# Designing a minibinder against ribonuclease VapC

The target is ribonuclease VapC from Microbacteriaceae.

Target sequence: MIVLDASVMIAVLDSADAHSGAARELLRSHAADRLVAHRINVAEVLVQPVRAQRAAQASATLAHLGIEYDDEPDHPLVLAELRANTGLPMPDCCVLHLAIRERAAIASFDERLVRAARGLGLQIAGN

Starting binder sequence: SMENLSPEEAKKAAKVADKIVAEMKKARKEYEEKLAELEEEGEDAEEAIEELNEDAGESRARARKRLGLIVLGPEMMKEIGDEEIYEEVKELLQ

All structures and binding outcomes here are predictions, with no experimental affinity measurements behind them.

## The helical face around target Arg24 and Leu65

Round 1 edits the binder's second helix with Gly57Ala/Leu72Phe, which is predicted to stabilize the complex. Position 57 only grazes target Ala32 before and after, though alanine generally suits a helix better than glycine. Phe72 keeps leucine's contacts with target Arg24 and Leu65 and also reaches Val12. The ring may fill this largely nonpolar patch better, but neither edit is isolated. The pair becomes the reference.

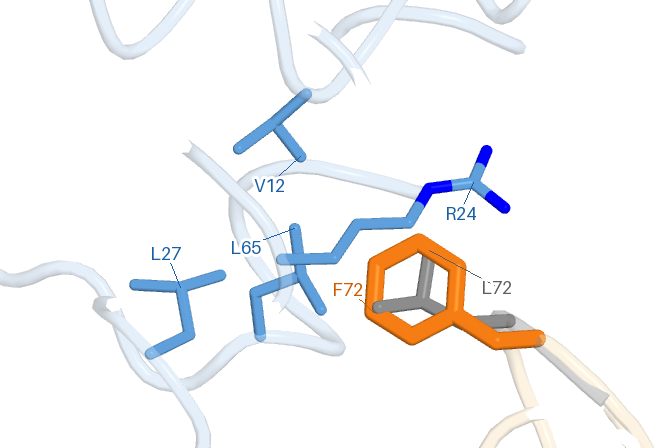
Leu72Phe beside target Val12, Arg24, Leu27 and Leu65, with the old side chain gray, the new one orange and target residues blue. Throughout, dashed lines are the polar contacts of just the one model drawn; a bond that most other predictions lack is treated as absent in the text.

In round 2, Phe72Met is predicted to destabilize the complex. Methionine still meets target Arg24 and Leu65 but loses Val12, suggesting that a flexible chain covers the patch less well than the ring. Phe72 stays.

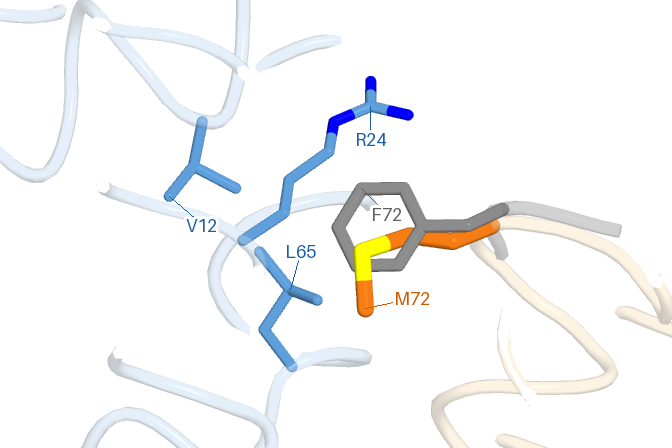
Phe72Met with target Val12, Arg24 and Leu65.

## Charged positions on the flanking helices

Round 3 tries Arg28Lys in the binder's first helix, and predicted stability holds level. Lysine gives up close contact with target Arg34, yet keeps both the salt bridge to target Glu68 and a positive charge near Arg34. The electrostatic balance seems much the same, and the reference stands.

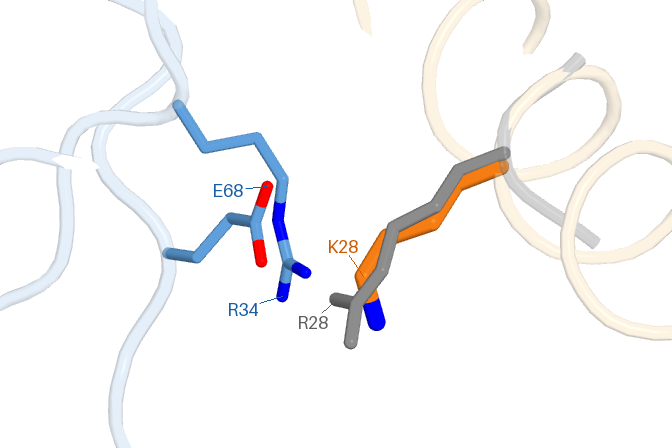
Arg28Lys with target Arg34 and Glu68.

Glu79Ser, in round 4, makes no clear difference to predicted stability. In the third helix, Glu79 lies against target Arg28 and near the like-charged Glu25. Serine removes that charge and hydrogen-bonds to Arg28, while binder Met76 shifts from target Arg28 to Arg24 and binder Met77 takes up contact with Arg28. These exchanges may cancel, and the edit is not kept.

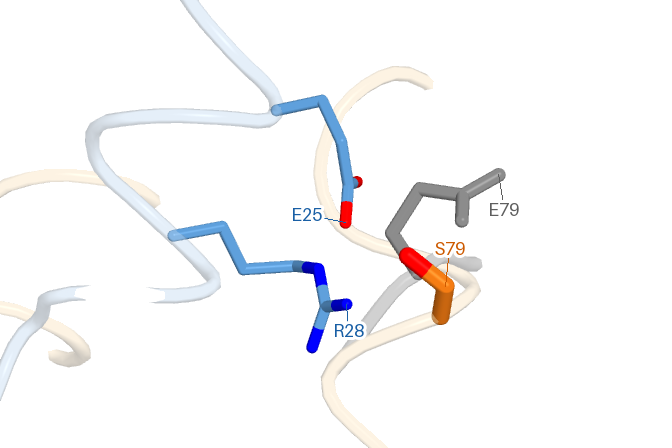
Glu79Ser with target Glu25 and Arg28.

## The second helix, from target Ala32 to His64

Round 5 combines Ala61Met/Leu67Met and is predicted to destabilize the complex severely. In the reference, binder Ala61 rests against target Ala31 and Ala32, and binder Leu67 against target His64. The variant has no reliable binding geometry, so its contacts cannot show which methionine is responsible. Both are dropped.

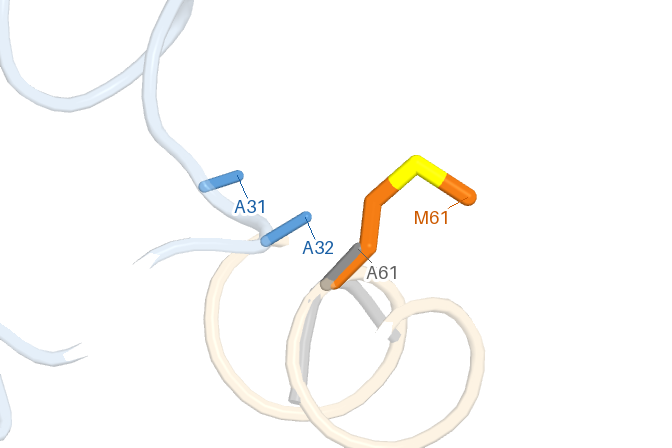
Ala61Met with target Ala31 and Ala32.

For Leu67Tyr/Glu75Arg in round 6, the prediction is a large destabilization, with no dependable placement of the binder. Tyrosine puts a bulky ring where leucine meets target His64, and arginine reverses a charge that just reaches target Arg24. Crowding and repulsion are both plausible, and neither edit is kept.

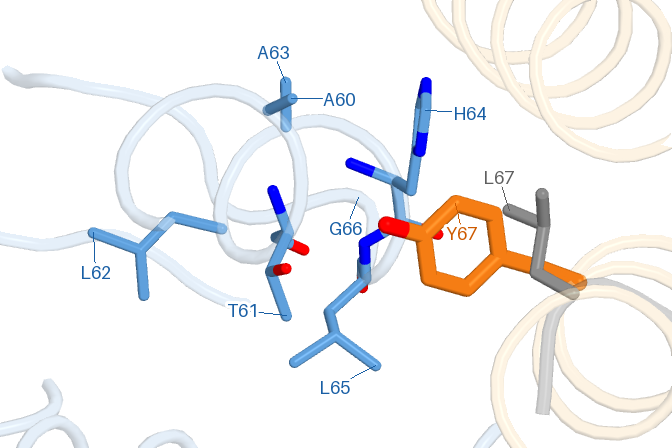
Leu67Tyr laid onto the reference pose, near target Ala63, His64 and Leu65.

Round 7, Arg60Trp, is predicted to destabilize the complex. Binder Arg60 lies along target loop residues Ala32, Asp33 and Arg34 and hydrogen-bonds to the Ala32 backbone. Tryptophan loses that bond and only skims Ala31 and Ala32. New contacts from binder Met2 to target His64 and binder Phe72 to target Leu27 apparently do not compensate, so Arg60 stays.

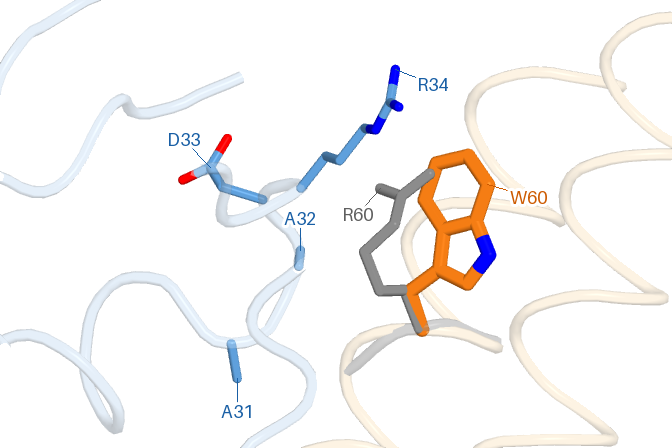
Arg60Trp with target Ala31, Ala32, Asp33 and Arg34.

In round 8, Arg28Lys/Ala57Asp brings a steep predicted destabilization, leaving the binding mode uncertain. Lysine alone is neutral in round 3, so suspicion falls on Asp57 or the combination. Aspartate is a poor helix former and would place a negative charge by target Ala32, next to Asp33. The pair is discarded.

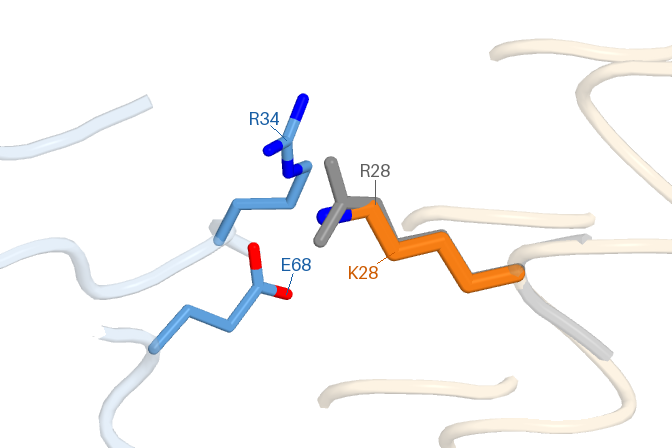
Arg28Lys laid onto the reference pose, with target Arg34 and Glu68.

Round 9 makes Ala14Glu/Lys65Leu, and the complex is predicted to be about as stable as before. Binder position 14 remains at the fringe of target His64. Binder Leu65 touches target Arg28 and Ala31, where lysine has no lasting contact. The added contact brings no net gain in this pairing, and the reference is unchanged.

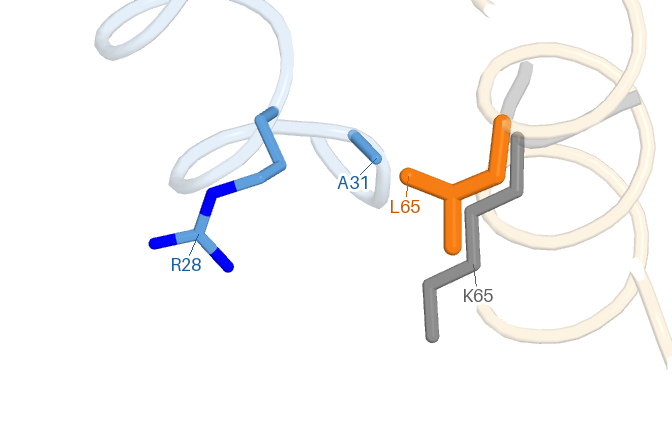
Lys65Leu with target Arg28 and Ala31.

Arg64Leu, in round 10, is predicted to destabilize the complex greatly, and the binder cannot be placed with confidence. Binder Arg64 hydrogen-bonds to the backbone of target Ala31, Asp33, Leu65 and Gly66 while lying against Ala31 and Leu35. Leucine's side chain is shorter and donates no hydrogen bonds, so it probably cannot bridge these two stretches of the target. Arginine stays.

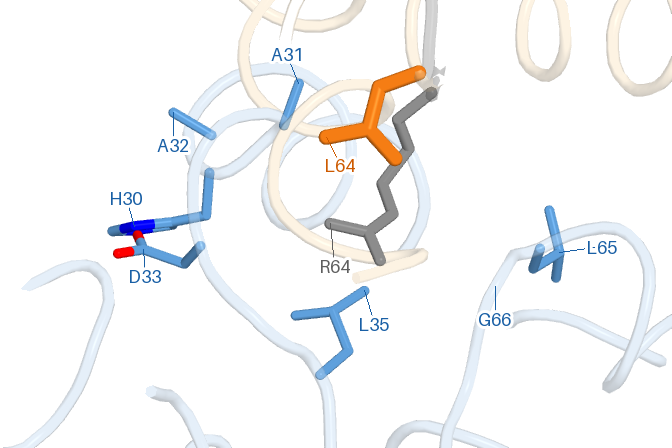
Arg64Leu laid onto the reference pose, with target Ala31, Asp33, Leu35, Leu65 and Gly66.

## The rim at target Arg24

Round 11, Glu75Gln, leaves predicted stability essentially unchanged. Binder Glu75 has only a marginal contact with target Arg24, and glutamine has no persistent one. The negative charge seems to contribute little, and the edit is not adopted.

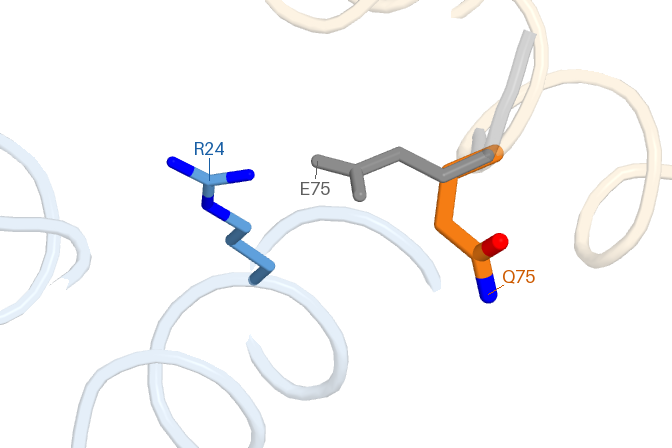
Glu75Gln with target Arg24.

## The target loop from Ala31 to Leu35

Round 12 tests Arg60Asp, which is predicted to destabilize the complex sharply and yields no trustworthy docking. Aspartate cannot replace arginine's side-chain hydrogen bond to the target Ala32 backbone, and it may be repelled by target Asp33. Together with tryptophan, this suggests a need for a long, flexible donor. The reference stands.

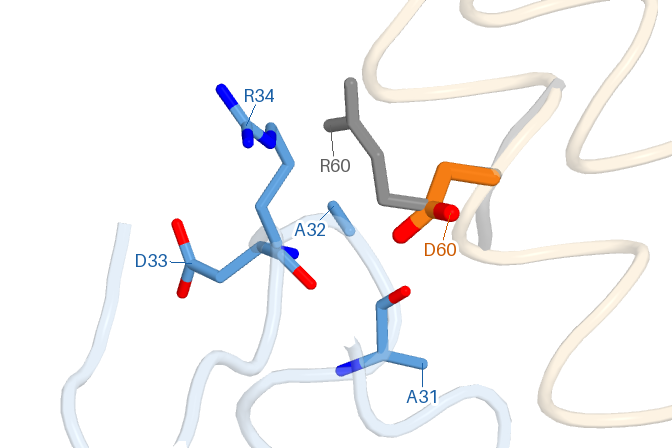
Arg60Asp laid onto the reference pose, with target Ala31, Ala32, Asp33 and Arg34.

A large predicted destabilization follows Arg60Glu/Phe72Trp in round 13, again without a credible binding geometry. Glutamate shares aspartate's charge and lack of a donor, which could be explanation enough. Tryptophan might also crowd target Val12, Arg24 and Leu65, but its effect is not separated. Neither is kept.

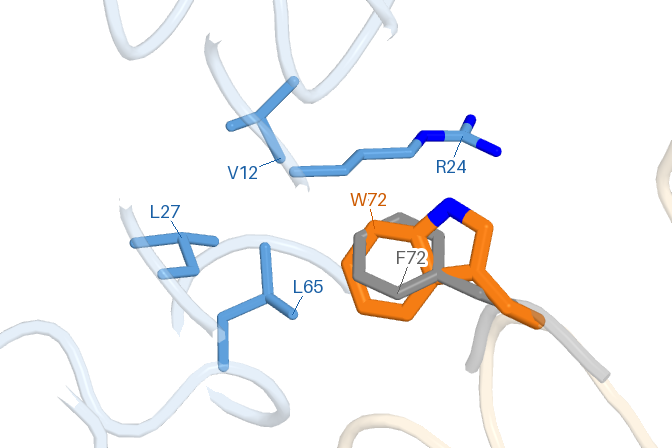
Phe72Trp laid onto the reference pose, with target Val12, Arg24, Leu27 and Leu65.

Round 14 pairs Arg64Tyr/Met76Gln, and the complex is predicted to be far less stable, its arrangement unresolved. Tyrosine's hydroxyl is unlikely to reproduce arginine's network with the target backbone, while glutamine makes the residue against target Arg28 more polar. Round 10 makes position 64 the likelier cause, though not a proven one. Both edits are dropped.

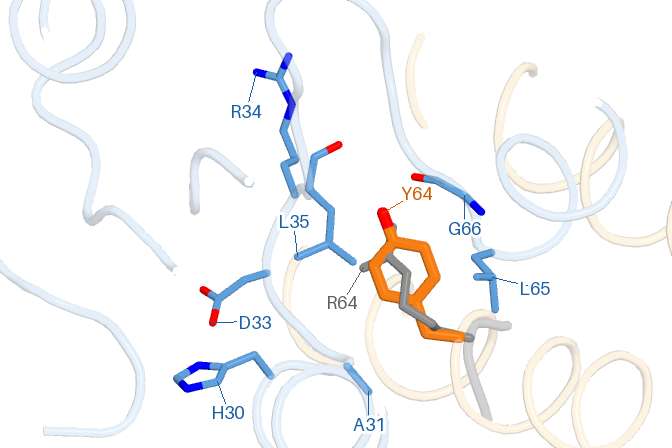
Arg64Tyr laid onto the reference pose, with target Ala31, Asp33, Leu35, Leu65 and Gly66.

In round 15, Ala61Met alone is predicted neither to stabilize nor to destabilize the complex appreciably. Methionine meets target Ala31 and Ala32 just as alanine does, and is not adopted. Its tolerance here points to Leu67Met, or the two methionines together, as the problem in round 5.

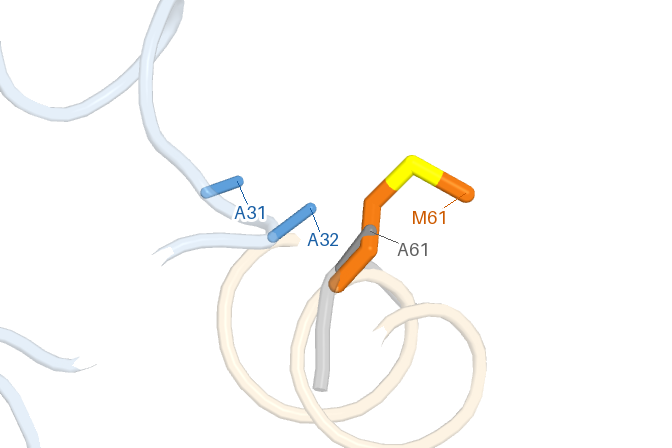
Ala61Met with target Ala31 and Ala32.

Round 16 makes Arg28Gln in the binder and is predicted to stabilize the complex. Glutamine gives up the salt bridge to target Glu68 but still touches target Arg34, now without a like charge, and binder Glu32 forms a new salt bridge to Arg34. Since lysine retains the charge and gains nothing, relief of repulsion and the new pairing are the likely reasons. This design becomes the reference.

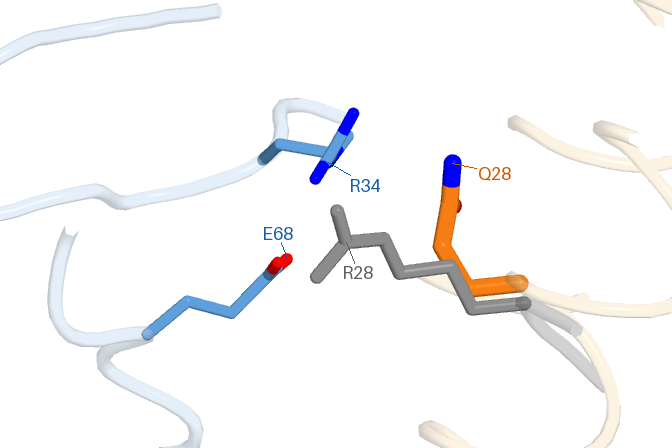
Arg28Gln with target Arg34 and Glu68.

## The helical face at target His64, Leu27 and Arg28

Ala17Met/Leu67Arg, in round 17, is predicted to destabilize the complex heavily, with no well-defined bound position. Binder Ala17 and Leu67 both lie against target His64, so added bulk or charge could spoil the fit. Every variant replacing Leu67 fares badly, but each carries a second edit. The pair is discarded.

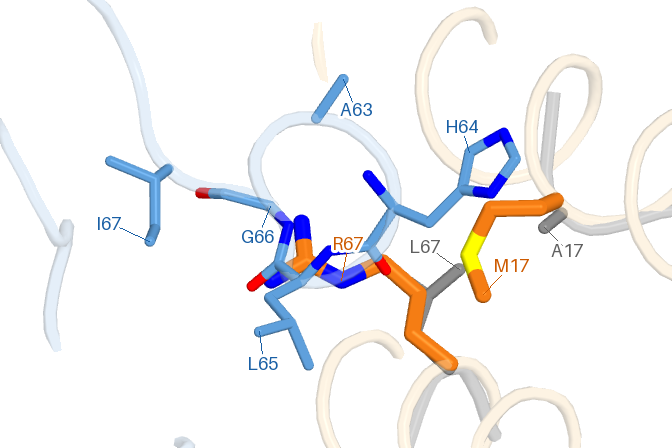
Leu67Arg and Ala17Met laid onto the reference pose, near target Ala63, His64 and Leu65.

Round 18 introduces Gly68Leu, which is predicted to stabilize the complex. Binder Gly68 has no steady contact, whereas leucine reaches target Leu27 and Arg28, probably filling a gap while also favoring the helix. Binder Lys65 gains contact with target Ala31, and binder Arg64 loses its hydrogen bond to that residue but keeps the others. The edit joins the reference.

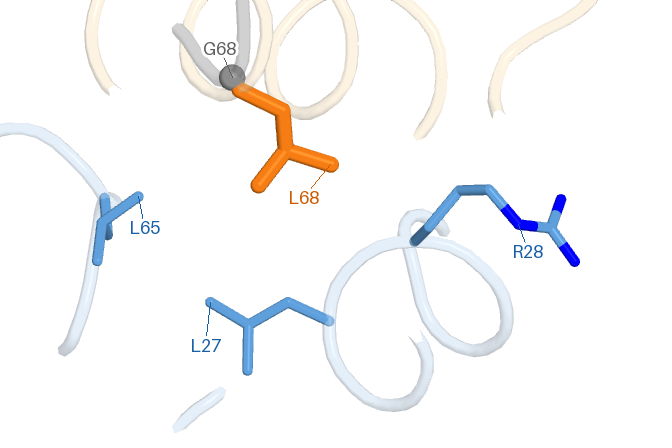
Gly68Leu with target Leu27, Arg28 and Leu65.

## The resulting interface

The best design carries Arg28Gln/Gly57Ala/Gly68Leu/Leu72Phe. It is predicted to form a far more stable complex than the starting binder, with a confidently modelled interface.

Final binder sequence: SMENLSPEEAKKAAKVADKIVAEMKKAQKEYEEKLAELEEEGEDAEEAIEELNEDAAESRARARKRLLLIVFGPEMMKEIGDEEIYEEVKELLQ

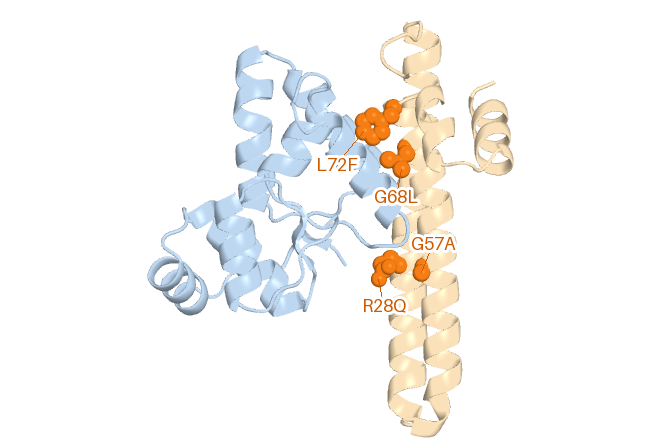
The whole final complex, with the target pale blue, the binder pale orange and side chains that differ from the start as orange spheres.

The predictions favor a binder whose second helix carries arginines at 60 and 64, long donors that reach the target backbone at Ala32, Asp33, Leu65 and Gly66. Further along, they favor leucine at 68 against target Leu27 and Arg28, and phenylalanine over methionine at 72 against target Arg24 and Leu65, although the ring's Val12 contact is absent from the final model. Beside target Arg34, they favor neutral glutamine at binder position 28, with binder Glu32 supplying the opposite charge.

Target His64 is surrounded by binder Ala17, Val21, Leu67 and Val71, with a hydrogen bond from binder Asp18. This mostly nonpolar cluster is best preserved, though none of its members is tested alone. Binder positions 14, 61, 65, 75 and 79 tolerate the edits tried without a predicted gain. The predictions argue against acidic or bulky aromatic residues at 60, replacing Arg64, a positive charge at 28 and, less certainly, aspartate at 57.